Single and paired mutations in a 66-residue minibinder against AP complex subunit sigma

The target was AP complex subunit sigma from *Batrachochytrium dendrobatidis*.

Target sequence: MIEYFIVFSKYGKMRLKRLFKTVSSGKKSQIMNDTMAQILKRTNAMSNILDFRGSRLIYKRYASLYFCASIEENDNELITLELIQRYVQLLDAYFGNVCELDIIYGIVEAYIILDELLIAGEMAEPNLRGLLKSITKCETIEQDLAIMENLIGHSVF

Starting minibinder sequence: DEKERKRLEARLLRRKVFAEARRDIRKVVSKGGKKKNRKALEAINDKAMDNMDEIEEFELEIKAEQ

Folding the sequences together gives this model.
Amino acid sequence: MIEYFIVFSKYGKMRLKRLFKTVSSGKKSQIMNDTMAQILKRTNAMSNILDFRGSRLIYKRYASLYFCASIEENDNELITLELIQRYVQLLDAYFGNVCELDIIYGIVEAYIILDELLIAGEMAEPNLRGLLKSITKCETIEQDLAIMENLIGHSVF
Amino acid sequence: DEKERKRLEARLLRRKVFAEARRDIRKVVSKGGKKKNRKALEAINDKAMDNMDEIEEFELEIKAEQ
């Protein structure tokens, strides 16, 4: 089971974070920031797998971005690497050669794509057509919510 | 029944965070390109991540109540 998934820049800036396992709220940001710091210290000669604070970290760099999944120590490392590769492939298919600016601009789409790939911390098998439908549906709901808020003069929620 | 209602609330809150982020991004980009407005886009991104953290904590609390 994946405990959390993070995307961050080589310059130490968090770009996306998703939590799947309960942690105390006071430690959540610390754990993720410490994970980022540990990975950024590593050289290209080092393994993409390390043990950190009772978890196993699996990461890969693609251009200026790092993608990291924290897993339980007994989980399959190779399946987790495959998940990271698949997420980047889906981002590439959507954005066209994904870069850091695409994630910044397309934060909503990056979350939607991740949620289609990971259901409750377990890898799913989405296809590109299903992903496009999910993104389009989210955009329609956004427009409907904005229209309702304008009509009643305050947030629906 | 109460647990299902809370799950629906969390889903709607997530969609609201997405709608707000997309609306703010569209406003910023309409005044210039993505590169010109990078700092403003980064601030929207940070706010969206913080909002998602709160919703994720709520979702995980619902799950743990089982």

All structures and contacts described here were modelled, and every effect on binding is a computed judgement, drawn from how a structure prediction model rated the interface, not a laboratory measurement.

1. The first candidate carried two mutations, Arg14→Ile in helix 1 and Glu42→Lys in helix 2. Its predicted affinity was far lower than that of the starting design, which remained the current lead. In the lead, the binder's Arg14 formed a salt bridge with the target's Asp115, although it also lay near the like-charged Arg18. Glu42 paired with the target's Arg15 and packed against Ile104. Neither new side chain was placed with confidence, so the replacement contacts are unknown. Lysine at 42 would probably have met Arg15 with like charge, but the two mutations cannot be separated.

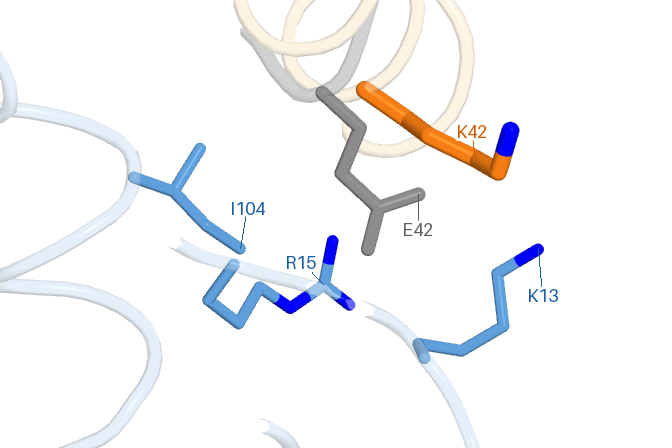
Close-up of Glu42→Lys, with the old side chain in gray, the new one in orange and the target's Lys13, Arg15 and Ile104 in blue. Dashes in these pictures mark polar contacts in a single prediction; the discussion ignores those that don't recur across predictions.

2. The next candidate combined Phe18→His and Arg23→Tyr, both in helix 1. Predicted affinity fell far below the current lead, which was kept. Phe18 had packed against the target's Val108, Tyr111 and Cys138; His18 kept the first two contacts and lost Cys138. At 23, the salt bridge from arginine to the target's Glu149 gave way to a hydrogen bond with the same residue, packing against Glu142, Ala146 and Glu149, and a hydrogen bond from the binder's backbone to Glu142. The more polar histidine may have suited the largely nonpolar site poorly, though the pair leaves the blame unassigned.

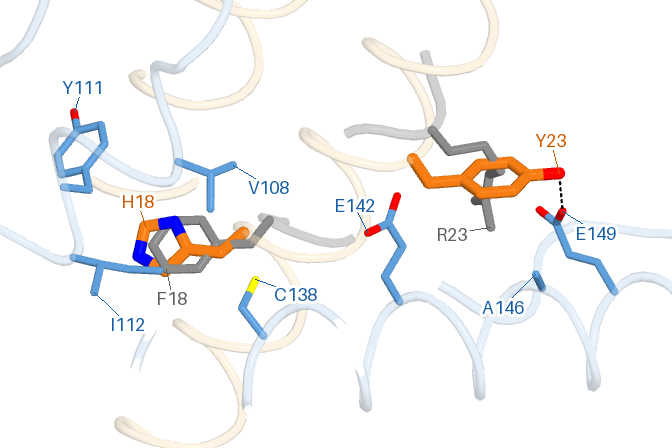
Close-up of Phe18→His and Arg23→Tyr, with the target's Val108, Tyr111, Ile112, Cys138, Glu142, Ala146 and Glu149.

3. Arg22→Glu in helix 1 was tried together with Glu42→Gln in helix 2. The result was again a much lower predicted affinity, and the current lead stood. Arg22 had formed salt bridges with three acidic target residues, Glu109, Glu139 and Glu142, and had also packed against Val108. Glu42 had held its salt bridge with the target's Arg15. The model gave no reliable position for either new side chain. A glutamate at 22 would likely have been repelled by that acidic cluster, while glutamine at 42 carries no charge to pair with Arg15; the share due to each is unknown.

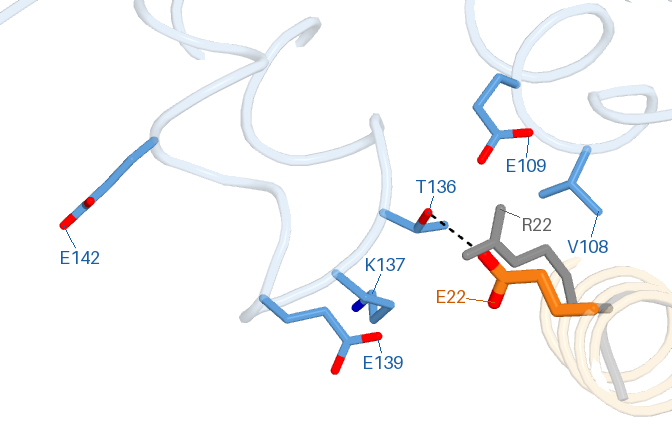
Close-up of Arg22→Glu, with the target's Val108, Glu109, Thr136, Lys137, Glu139 and Glu142.

4. Phe18→Arg was made alone. Predicted affinity was far lower, and the current lead did not change. Arg18 of the binder still packed against the target's Val108 and gained a salt bridge with Glu142, but contact with Tyr111 and Cys138 was gone. Elsewhere, the binder's Arg14 lost its salt bridge with Asp115, and Arg22 no longer packed against Glu142. The new ion pair evidently did not make up for the lost packing, which suggests that this spot favored a nonpolar side chain over a charged one.

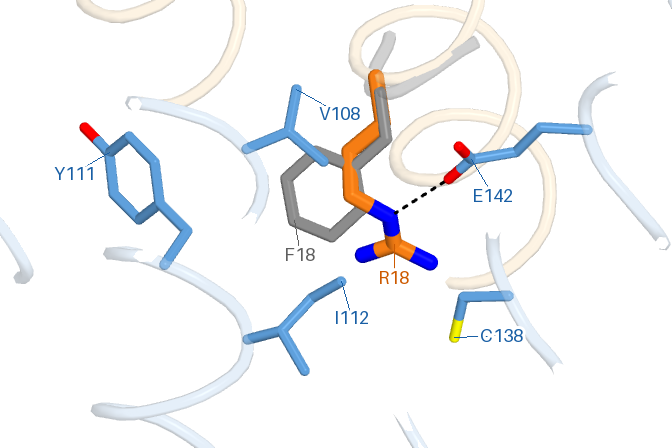
Close-up of Phe18→Arg, with the target's Val108, Tyr111, Ile112, Cys138 and Glu142.

5. The same helix 1 position then received a small side chain, Phe18→Ser. This too gave a far lower predicted affinity, leaving the current lead in place. Ser18 touched only the target's Val108, where phenylalanine had also covered Tyr111 and Cys138. In helix 2, the hydrogen bond from the backbone of Asp53 to the target's Lys28 disappeared. Serine is both small and polar, so it probably could not fill the space that the aromatic ring had occupied.

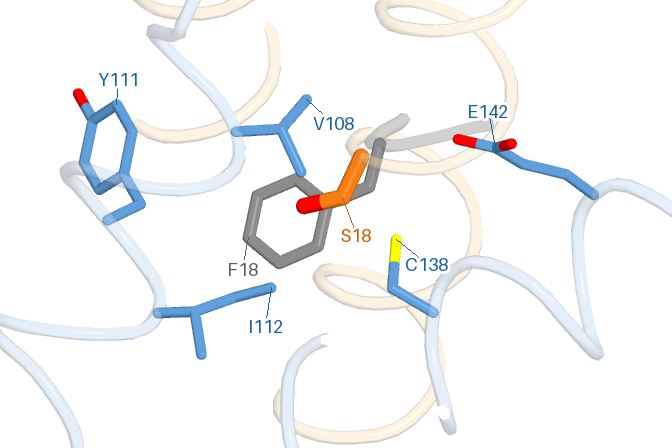
Close-up of Phe18→Ser, with the target's Val108, Tyr111, Ile112, Cys138 and Glu142.

6. Phe18→Arg returned, now joined by Glu56→Ile in helix 2. Predicted affinity was far lower than that of the current lead, which was retained. Glu56 had paired with the target's Arg18, packed against Arg18 and Leu19, and hydrogen-bonded through its side chain to the backbone of Leu19. Isoleucine can make neither the ion pair nor that hydrogen bond. Both new side chains were modelled without confidence, however, and Phe18→Arg had already been very costly by itself, so the effect of Glu56→Ile remains open.

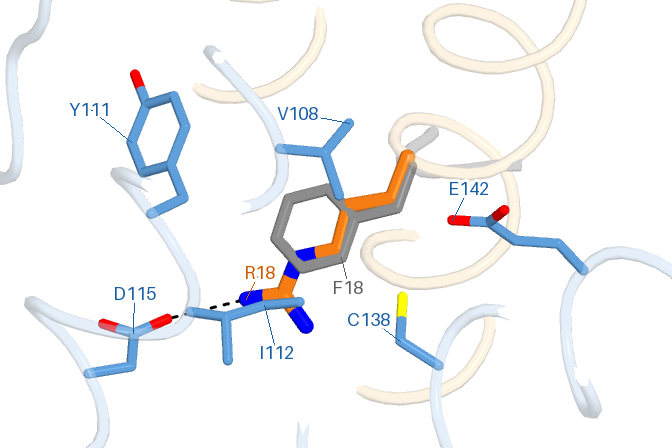
Close-up of Phe18→Arg, with the target's Val108, Tyr111, Ile112, Asp115, Cys138 and Glu142.

7. Two mutations near the end of helix 2, Leu60→Ser and Lys63→Met, were tested together. Predicted affinity was lower, a plain loss but not among the largest, and the current lead held. Leu60 had packed against the target's Leu19, Phe20 and Lys21, whereas Ser60 made only glancing contact with Thr22 and Val23. Residue 63 touched the target lightly both before and after. The binder's Arg14 also lost its salt bridge with Asp115. Loss of leucine's nonpolar bulk is a likely contributor, but the pair was not split.

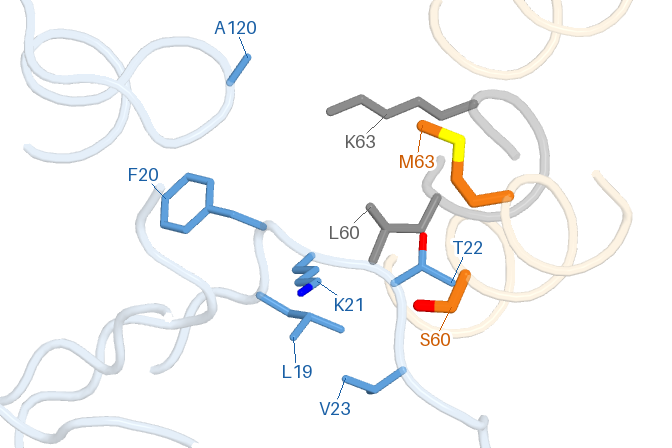
Close-up of Leu60→Ser and Lys63→Met, with the target's Leu19, Phe20, Lys21, Thr22, Val23 and Ala120.

8. Arg38→Leu, in helix 2, was a single mutation. Predicted affinity was higher, and this candidate became the current lead. Arg38 had formed a salt bridge with the target's Glu100 but lay close to Arg15, which has the same charge. Leu38 instead packed against the target's Ile104, and neighboring Leu41 now packed against Ile104 and Tyr105. Glu42 shifted its packing from Ile104 to Lys13. The gain plausibly came from exchanging a mixed electrostatic setting for nonpolar contact.

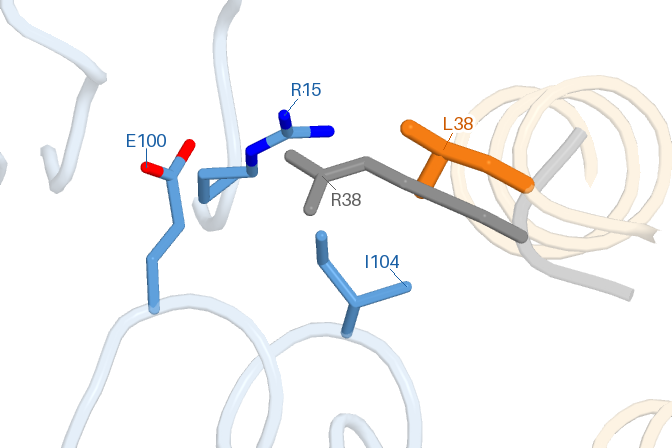
Close-up of Arg38→Leu, with the target's Arg15, Glu100 and Ile104.

9. Onto that lead were placed Glu56→Asp in helix 2 and Glu65→Met in the tail beyond it. Predicted affinity was higher again, and both mutations were carried forward in a new current lead. Asp56 reproduced every listed contact of Glu56: the salt bridge with the target's Arg18, packing against Arg18 and Leu19, and the side-chain hydrogen bond to the backbone of Leu19. Residue 65 had no steady contact in either form. The contacts therefore do not explain the improvement, and it cannot be assigned to one mutation.

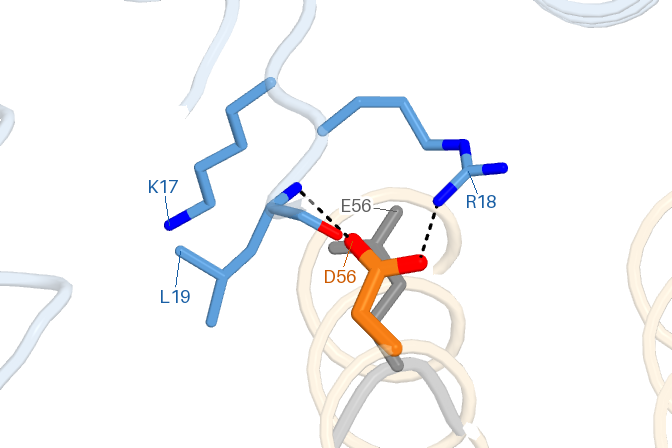
Close-up of Glu56→Asp, with the target's Lys17, Arg18 and Leu19.

10. Met49→Ile and Met52→Tyr, both in helix 2, made up the next candidate. Predicted affinity was essentially unchanged, so the current lead was kept. Ile49 still packed against the target's Met14, Arg15, Leu16 and Lys17, but exchanged Tyr111 for Ile107. Tyr52 kept the contact with Tyr111 and added packing against Arg18 and a hydrogen bond with Asp115. Gains and losses may simply have balanced.

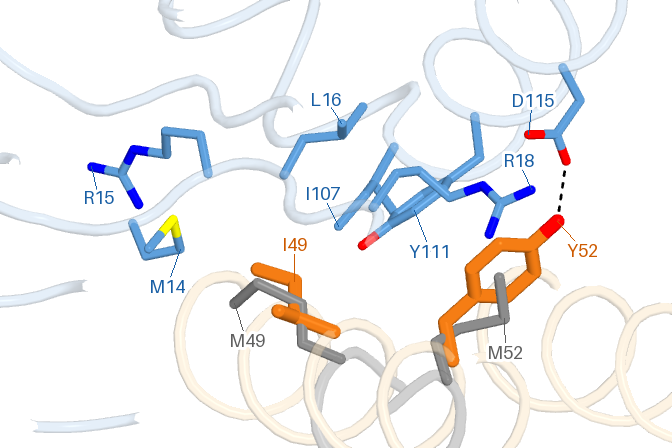
Close-up of Met49→Ile and Met52→Tyr, with the target's Met14, Arg15, Leu16, Arg18, Ile107, Tyr111 and Asp115.

11. Leu60→Ile altered only the shape of a nonpolar side chain near the end of helix 2. There was no real change in predicted affinity, and the current lead stayed. Leu60 had packed against the target's Leu19 and Lys21; Ile60 did the same and also reached Phe20. The similar size and nonpolar character of the two residues probably account for the near-equal result.

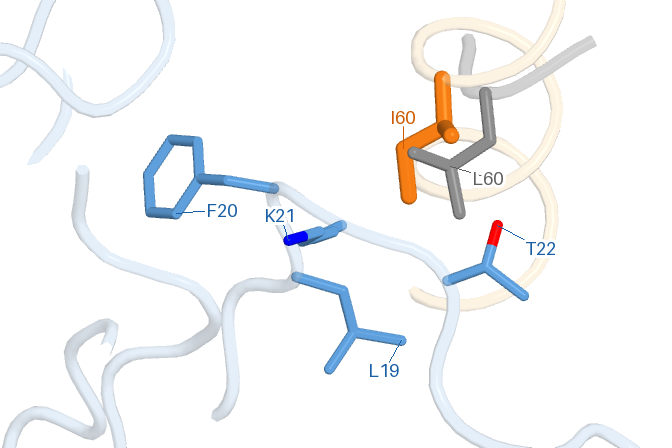
Close-up of Leu60→Ile, with the target's Leu19, Phe20, Lys21 and Thr22.

12. Arg22→Leu in helix 1 was paired with Glu42→Arg in helix 2. Predicted affinity was lower, and the current lead was not replaced. Leu22 kept its packing against the target's Val108 but lost the salt bridges with Glu109 and Glu139. Arg42 gave up the ion pair with the target's Arg15 and sat near it with like charge, while packing against Ile104. Leu41 lost its contacts with Ile104 and Tyr105. Lost charge pairing is the likeliest reason, at one site or both.

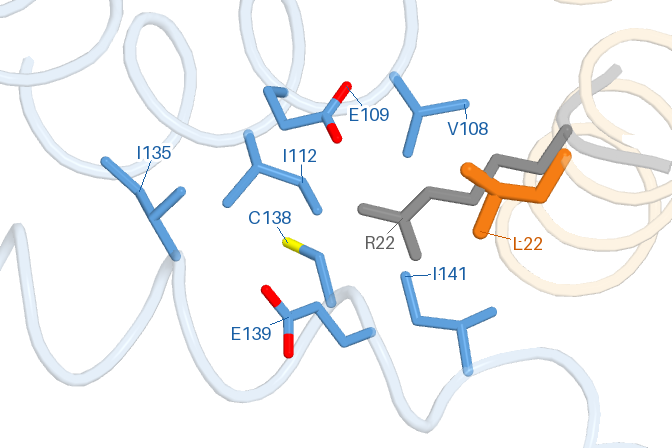
Close-up of Arg22→Leu, with the target's Val108, Glu109, Ile112, Ile135, Cys138, Glu139 and Ile141.

13. Arg26→Glu in helix 1 and Met49→Ile in helix 2 came next. Predicted affinity was about the same, and the current lead remained. Residue 26 had no steady target contact as arginine or as glutamate, which fits a small effect. Ile49 again exchanged the target's Tyr111 for Ile107 while holding Met14, Arg15, Leu16 and Lys17. Asp53 gained a salt bridge with Lys28, whereas Leu60 lost its packing against Leu19.

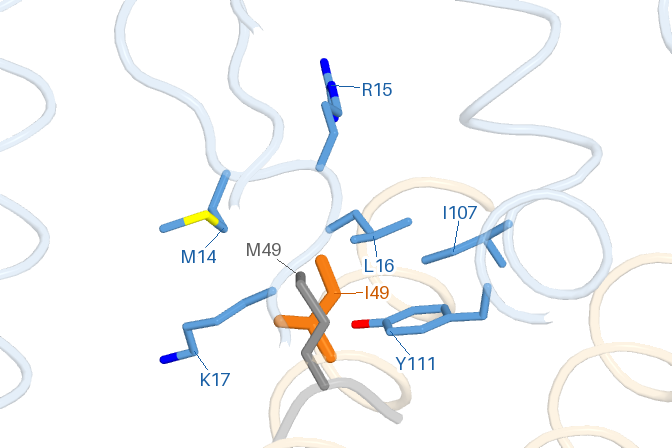
Close-up of Met49→Ile, with the target's Met14, Arg15, Leu16, Lys17, Ile107 and Tyr111.

14. Lys34→Arg, at the start of helix 2, kept the positive charge. Predicted affinity hardly moved, and the current lead was unchanged. Lys34 had no steady contact in that lead, and Arg34 only brushed the target's Tyr105. A like-for-like charge at a site with so little contact would be expected to matter little.

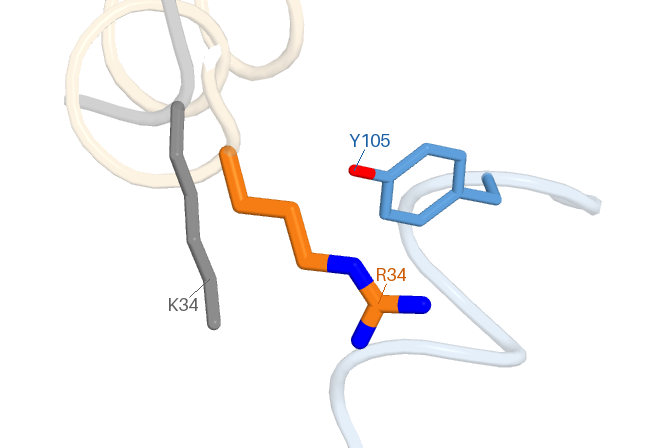
Close-up of Lys34→Arg, with the target's Tyr105.

15. Arg26→Pro in helix 1 was combined with Glu57→Gln in helix 2. Predicted affinity was lower, and the current lead was retained. Glu57 had packed against the target's Lys28 and formed a salt bridge with it; uncharged Gln57 only grazed Leu19 and Lys28. Asp50 gained a salt bridge with Lys17. Residue 26 again had no steady contact, but proline commonly disturbs helices, so either mutation could have caused the loss.

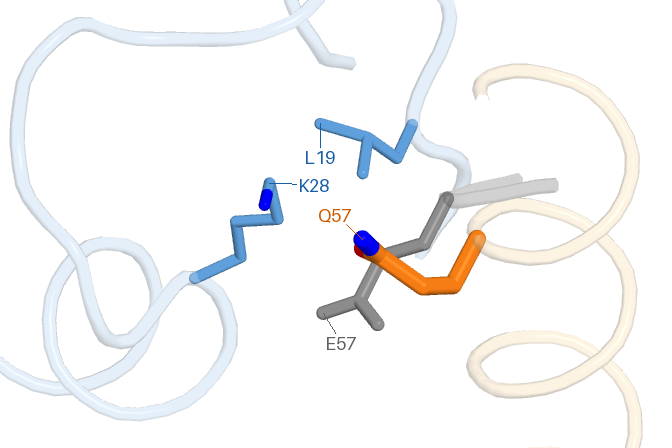
Close-up of Glu57→Gln, with the target's Leu19 and Lys28.

16. Met49→Gln put a polar side chain in the middle of helix 2. Predicted affinity was about level with the current lead, which was kept. Gln49 packed against the target's Met14, Arg15 and Leu16 and hydrogen-bonded through its side chain to the backbone of Met14 and Arg15, but methionine's contacts with Lys17 and Tyr111 were lost. The new hydrogen bonds may have offset the reduced packing.

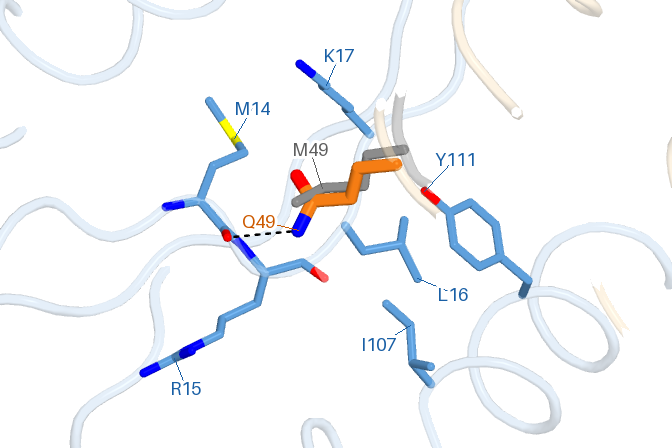
Close-up of Met49→Gln, with the target's Met14, Arg15, Leu16, Lys17, Ile107 and Tyr111.

The best design overall was the lead set in paragraph 9, carrying Arg38→Leu, Glu56→Asp and Glu65→Met. Its predicted affinity was far higher than that of the starting design.

Final minibinder sequence: DEKERKRLEARLLRRKVFAEARRDIRKVVSKGGKKKNLKALEAINDKAMDNMDEIDEFELEIKAMQ

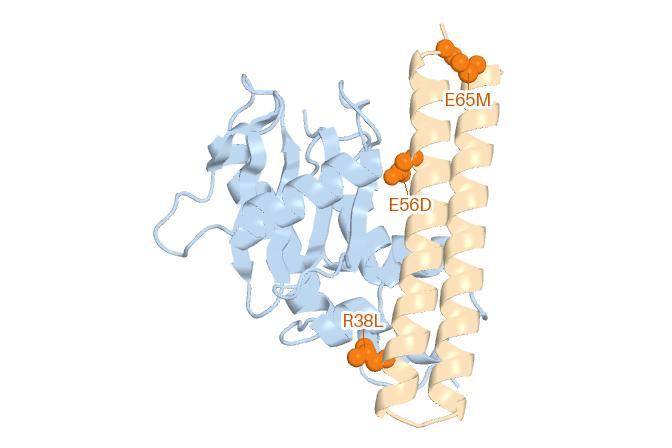
The whole final complex, with the target in pale blue, the binder in pale orange and the side chains that differ from the start as orange spheres.

Taken together, the predictions favored a binder that matched a nonpolar patch and two charged areas on this target. The clearest requirement was at binder position 18, where phenylalanine covered the target's Val108, Tyr111 and Cys138; arginine and serine alone were each very costly there, and histidine fared no better in a pair. Position 38 favored leucine against Ile104 over arginine near the target's Arg15. Position 60 accepted leucine or isoleucine, while serine was linked to a loss only alongside a second mutation.

Charge called for more cautious advice. Arginine at 22 faced the target's Glu109 and Glu139, and glutamate at 42 faced Arg15. Replacements at these positions always came together and always lowered predicted affinity, so keeping both is sensible, though neither was tested alone. An acidic residue at 56 suited Arg18, with aspartate present in the best design, and glutamate at 57 suited Lys28, although its only replacement came with a proline. Position 49 was tolerant: methionine, isoleucine and glutamine all performed similarly. The main things to avoid were polar or charged replacements for Phe18 and, more tentatively, positive charge beside the target's Arg15, negative charge beside its glutamates, and proline within helix 1.